# Designing a minibinder for a Stenotrophomonas CdiI immunity protein

How should a binder cover a surface where oily side chains sit among serines, acidic residues and exposed backbone? Burying the oily groups is favorable, but polar groups that lose their water need new partners. This mostly helical site, on a CdiI immunity protein domain-containing protein from Stenotrophomonas, poses that problem.

The target: MDPGVSMDEDVNDYFDMIVGSLSLSFGYCLSQSEDLVREYYRKFTDPIFCSSIGMRVQDHDFFFHEGVLGMALRVQYYLVLKGSPRRDAFIDWRKEFMADGG

The starting 64-residue minibinder: MKLSKEQQKEIRELFLKAERESFLGKKSKEEIEKIYKLAKEFVKDGRIEEGYKILKKALEKFLQ

Predicted complex (target, then binder):
Amino acid sequence: MDPGVSMDEDVNDYFDMIVGSLSLSFGYCLSQSEDLVREYYRKFTDPIFCSSIGMRVQDHDFFFHEGVLGMALRVQYYLVLKGSPRRDAFIDWRKEFMADGG
Amino acid sequence: MKLSKEQQKEIRELFLKAERESFLGKKSKEEIEKIYKLAKEFVKDGRIEEGYKILKKALEKFLQ
């Protein structure tokens, strides 16, 4: 049974924080930020999609460990910038992006 | 409705510093989460400029 009491609320709150980060950090309107985060969640929790691009499936523990800004950067990199899914490509981009200040 | 490119850069830099402070154990992760939740509520209400001002002050105070 999926009561959706504490875990669903924690996931929804975290989702909302990422949406806010996208809108304020990158200038997307609310609906675009919501669509991007929803699309990221749908794709990167799907083992068929992740396998097709050579990535491990992501889950809630991954999202919480990555952090709100970290997730916003992944959303920007993979969905908006259409960045390479190679293992080190995101890490290299993030390092340069954050060093340049954006 | 939209923040300027300068405001966006400023907000990203403030959040980066805040998350680093939390990662190093100097600041509470719960406090950063409260700031993120506040930011989302302003975005949801369409009050982007008001949210920017309040969020910036909260992050700067958090980083003191």

All structures and binding changes here are computed, and none has been checked by measurement. Each trial mutates the parent, meaning the best design so far.

## Trial 1: K to P at position 2

K2, in the binder's opening loop, grazes target G27. Modeling suggests that with proline here, the binder gains affinity. P2 rests against G27, perhaps because its ring stiffens the loop. This variant becomes the parent.

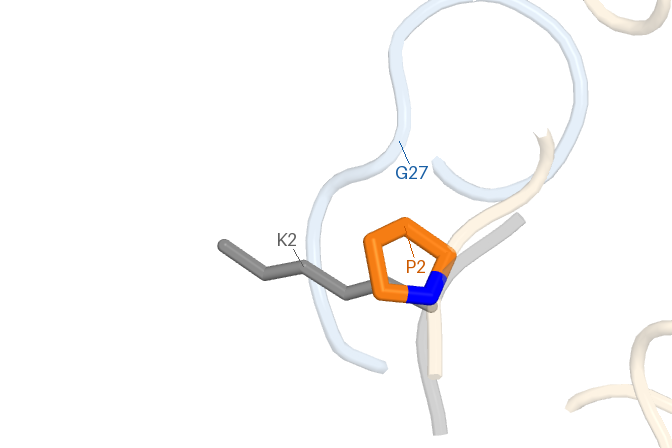
K to P at position 2 beside target G27, with the old side chain gray, the new one orange and the target blue. Dashes in these pictures mark polar contacts in a single prediction; a bond that most other predictions lack is treated as absent in the text.

## Trial 2: A to Q at position 39

A39, on the binder's second helix, hardly reaches target L24. After the change to glutamine, the binder likely binds far tighter. Q39 lies against target G20 and L24, suggesting that the longer side chain fills a gap. Binder Y36 also gains a hydrogen bond to the backbone of target L69. The mutation is kept.

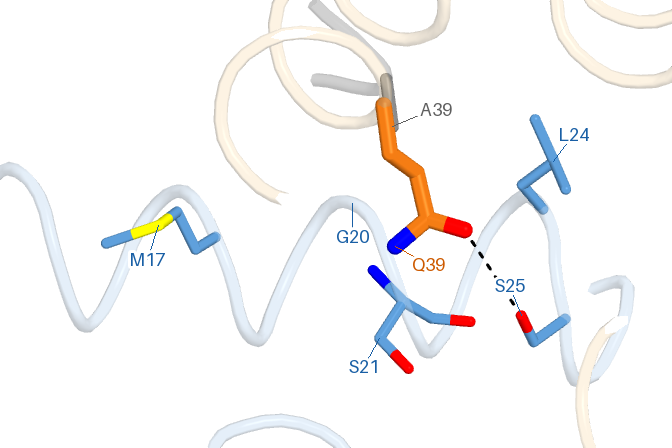
A to Q at position 39, with target G20 and L24.

## Trial 3: R to L at position 12, L to D at position 16, E to K at position 33

On the binder's first helix, R12 hydrogen-bonds to the backbone of target S25 and touches F26 and F97, while L16 meets target L69 and M98. E33, on the second, skims target M17. This variant is predicted to perform far worse than the parent.

D16 and K33 form salt bridges with target R94 and D13, respectively, but position 12 loses its hydrogen bond and the binder shifts. Placing a charge beside oily residues may also cost, though no mutation is isolated.

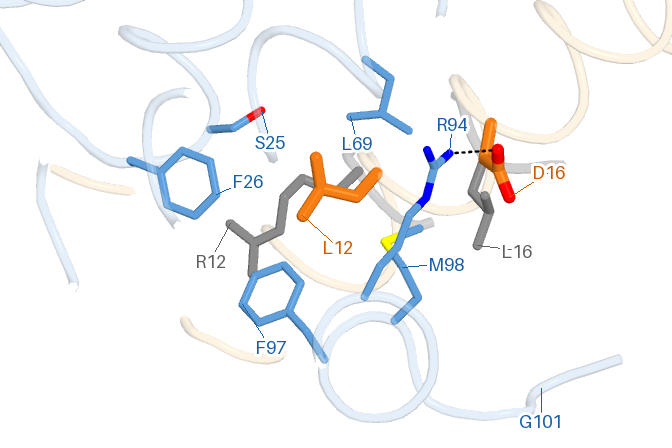
R to L at position 12 and L to D at position 16, with target S25, L69 and R94.

## Trial 4: R to T at position 12

Here threonine alone replaces R12, the partner of target S25, F26 and F97. The modeled interface binds about as well, so the parent stays. T12 hydrogen-bonds to S25 and touches target L69, which may offset the lost aromatic contacts.

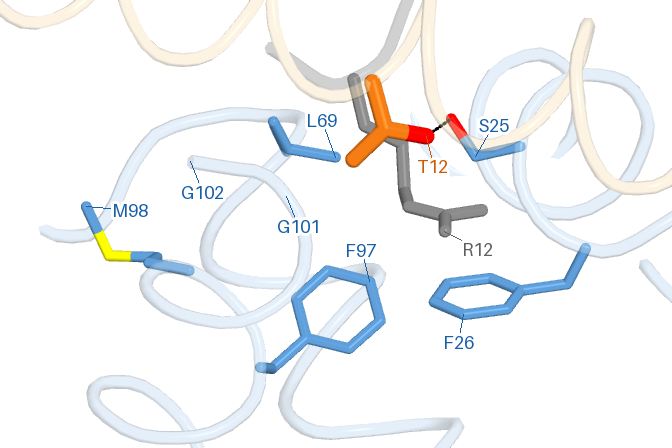
R to T at position 12, with target S25, L69 and F97.

## Trial 5: K to H at position 9, E to R at position 19, K to D at position 40

Binder K9 touches target G101, E19 brushes target G67 through L69, and K40 forms a salt bridge with target D13. Should the binder carry all three mutations, its predicted affinity will fall sharply. No reliable bound arrangement emerges. Repulsion between the new aspartate and target D13 and D16 is one possible cause.

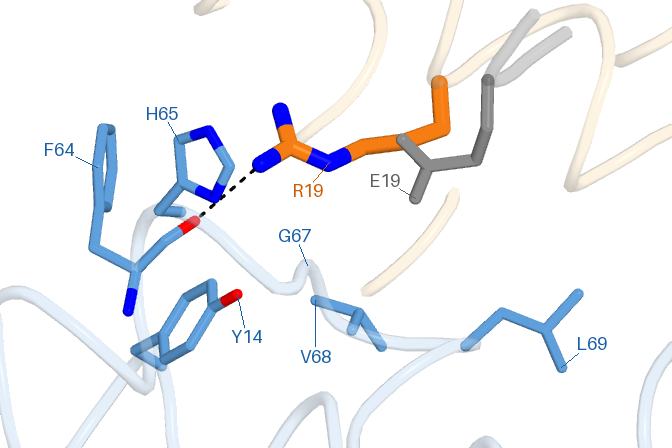
E to R at position 19, with target G67, V68 and L69.

## Trial 6: R to P at position 12, Y to F at position 36, L to G at position 55

Binder R12 and Y36 hydrogen-bond to the target backbone at S25 and L69, while L55, on the third helix, touches target L24. Modeling suggests that the mutated binder loses much of its affinity, and its placement is uncertain. Proline and glycine may weaken the helices, and phenylalanine lacks tyrosine's hydroxyl.

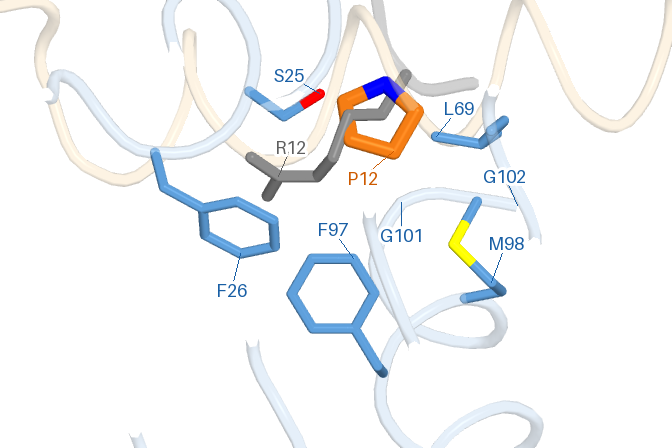
R to P at position 12, with target S25, F26 and F97.

## Trial 7: E to S at position 19

Binder E19 only skirts target G67, V68 and L69. With serine, the binder likely binds as before, and the parent stands. S19 makes no lasting contact, suggesting that the glutamate contributes little.

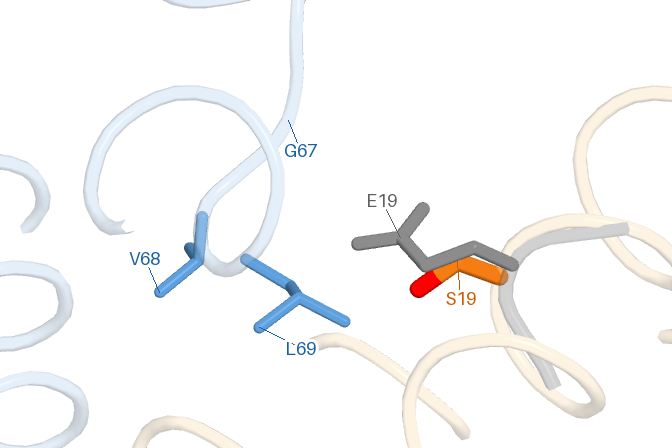
E to S at position 19, with target G67, V68 and L69.

## Trial 8: R to W at position 12, K to W at position 29, E to L at position 33

Binder R12 and K29 hydrogen-bond to the target backbone at S25 and F64, and E33 grazes target M17. The variant's predicted performance is far below the parent's.

W12 spreads over target L69, F97 and M98 and still bonds to S25, while W29 and L33 reach target M17. Losing the F64 bond, or binder Q8's packing against target S25 and F26, may matter, but the contacts single out no cause.

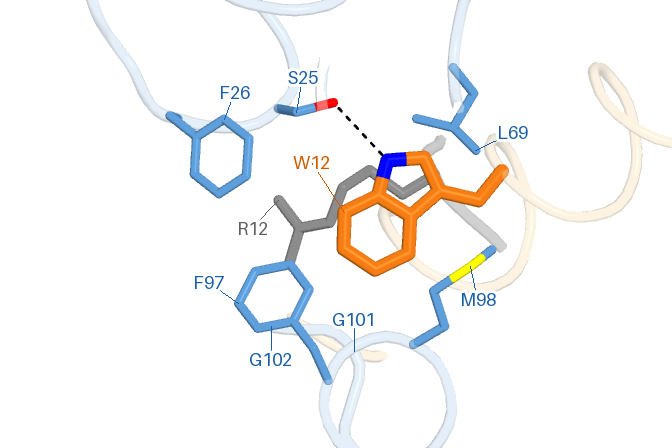
R to W at position 12, with target S25, F97 and M98.

## Trial 9: Q to M at position 8

Q8, on the binder's first helix, lies against target S25 and F26. For the methionine variant, the modeled interface binds far worse. M8 touches the same residues, so its contacts do not explain the loss. A polar amide may simply suit this spot better.

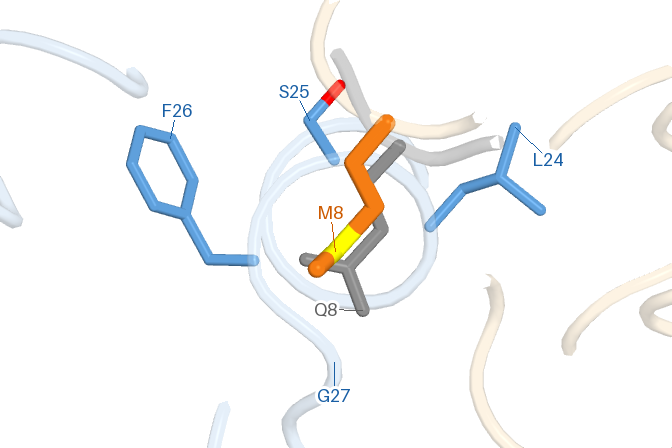
Q to M at position 8, with target S25 and F26.

## Trial 10: K to R at position 37, Q to A at position 39, K to F at position 40

Binder K37 and K40 both form salt bridges with target D13, and Q39 covers target G20 and L24. Should the binder carry these mutations, its affinity is expected to rise.

R37 only grazes target M17 and A39 has no stable contact, but F40 spans target M17, G20, S21 and L24. Because glycine has no side chain, the ring can plausibly lie close to the helix, taking over from Q39. All three mutations enter the parent.

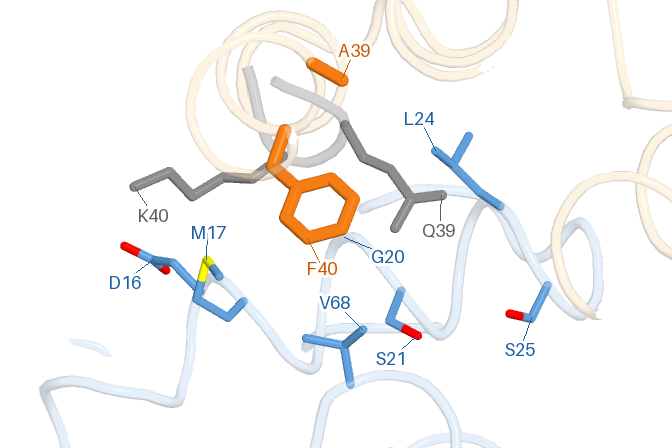
K to F at position 40 and Q to A at position 39, with target M17, G20, S21 and L24.

## Trial 11: R to L at position 12

In the new parent, R12 hydrogen-bonds to the target backbone at S25 and G101. Modeling suggests a large loss of affinity with leucine. L12 still touches target S25 and F97, but its side chain cannot hydrogen-bond, which probably explains the drop.

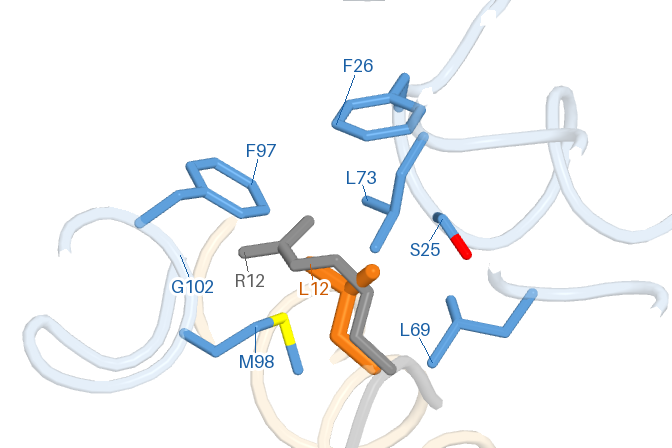
R to L at position 12, with target S25 and F97.

## Trial 12: F to K at position 40

Binder F40 covers target M17, G20, S21 and L24. After lysine returns, the binder likely binds far more loosely. K40 pairs with target D13 and touches D16, leaving the oily patch. This isolates position 40 and suggests that, with alanine at 39, the ring's packing outweighs a salt bridge.

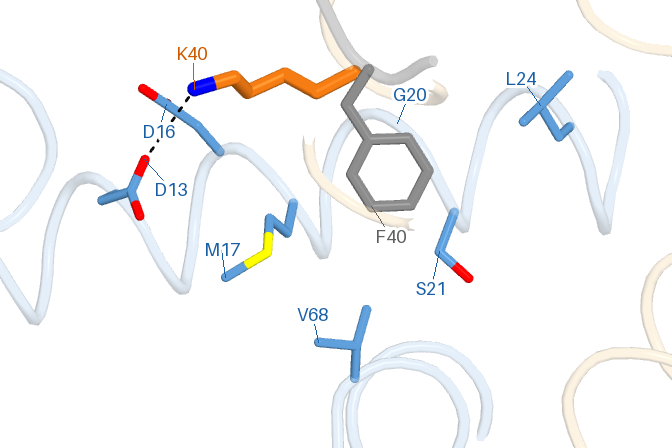
F to K at position 40, with target D13, M17 and L24.

## Trial 13: R to W at position 12, F to Q at position 15, V to L at position 43

Binder R12 bonds to target S25 and G101, F15 touches target S21, V68 and L69, and V43 meets target G20 and L24. The variant is predicted to fare far worse than the parent.

W12 loses both backbone bonds, Q15 hydrogen-bonds to target S21 and S25 but leaves V68, and L43 keeps valine's partners. The new bonds may not repay these losses, though blame cannot be apportioned.

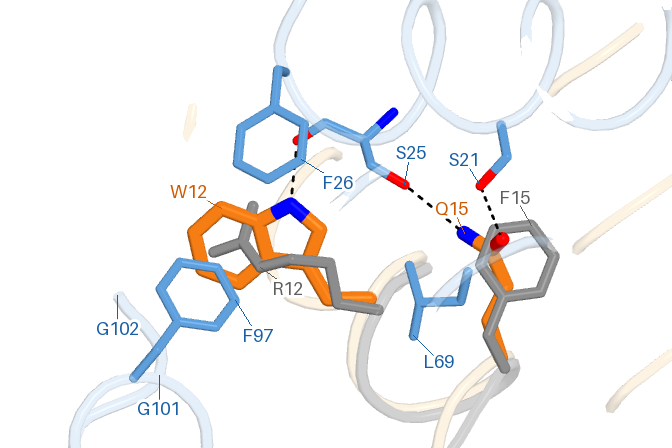
R to W at position 12 and F to Q at position 15, with target S21, S25 and F97.

## Trial 14: Y to R at position 52

Y52, on the binder's third helix, has only glancing contact with target L24. With arginine, the computed interface binds far worse. R52 grazes L24 too, and binder K44 loses contact with target D16. These contacts explain little, and tyrosine may instead support the binder's fold.

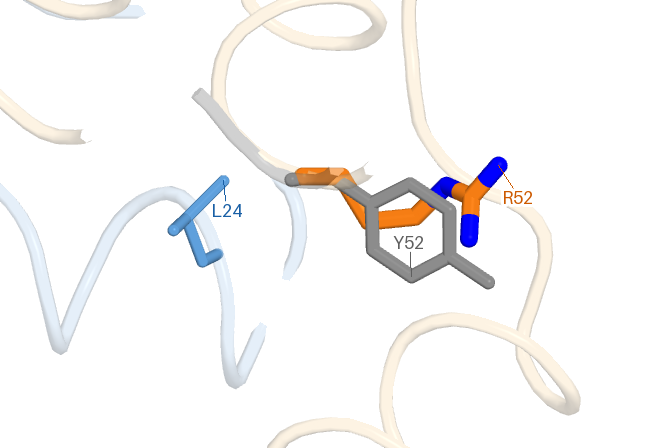
Y to R at position 52, with target L24.

## Trial 15: K to Y at position 29

Binder K29 touches target F64 and hydrogen-bonds to its backbone. Should the binder carry tyrosine, its predicted affinity will hold about steady. Y29 merely brushes target Y14 and M17, so the F64 bond seems dispensable. The parent is retained.

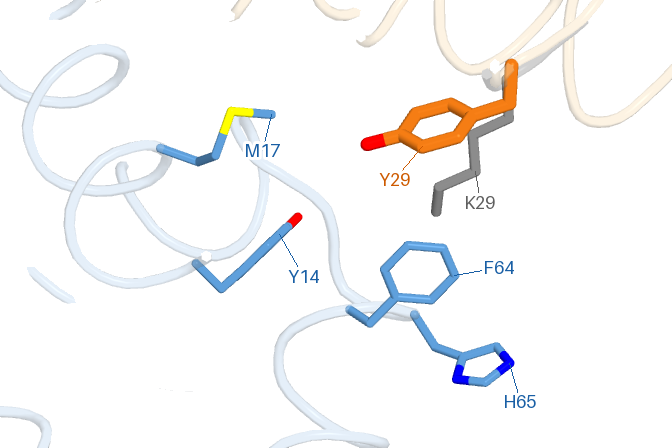
K to Y at position 29, with target Y14, M17 and F64.

## Trial 16: Q to F at position 8

Binder Q8 nestles against target S25, F26 and G27. Modeling suggests that with phenylalanine, affinity drops steeply. No dependable complex emerges, so contacts offer no explanation. As with methionine, losing the polar amide may be responsible.

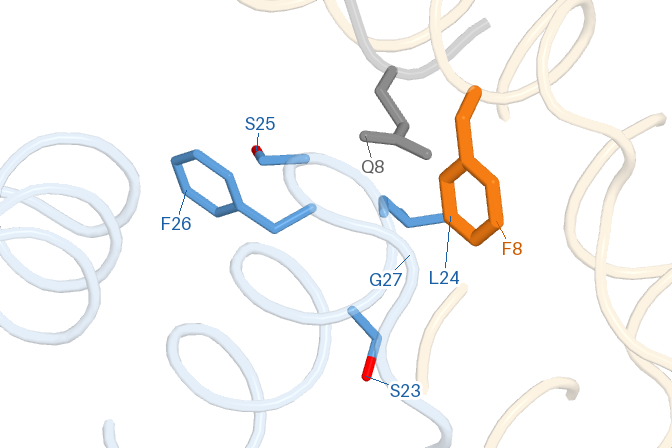
Q to F at position 8, with target S25, F26 and G27.

## The final design

The best design comes from trial 10 and is predicted to bind far better than the start. It carries K to P at position 2, K to R at position 37 and K to F at position 40, with position 39 back to alanine.

Its sequence: MPLSKEQQKEIRELFLKAERESFLGKKSKEEIEKIYRLAFEFVKDGRIEEGYKILKKALEKFLQ

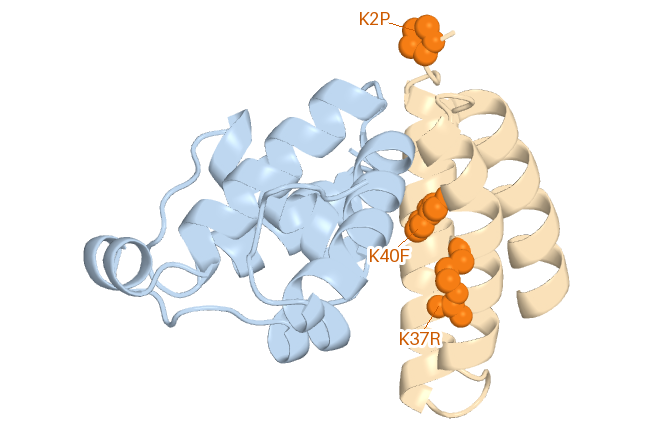
The final complex, with the target pale blue, the binder pale orange and side chains that differ from the start as orange spheres.

## What this target wants

The predictions favor covering target G20 and L24, with glutamine at binder position 39 or, in the best design, phenylalanine at 40, which also reaches target M17. Near target S25 they favor polar side chains: glutamine at binder position 8 and a hydrogen-bonding residue at 12, either arginine or, in an earlier parent, threonine. They also favor proline in the loop at 2 and tyrosine over arginine at 52, while tolerating serine at 19 and tyrosine at 29.

They argue against oily replacements at 8 or 12 and against trading the ring at 40 for a salt bridge. Proline or glycine within the helices also looks risky, though that evidence comes only from combined mutations.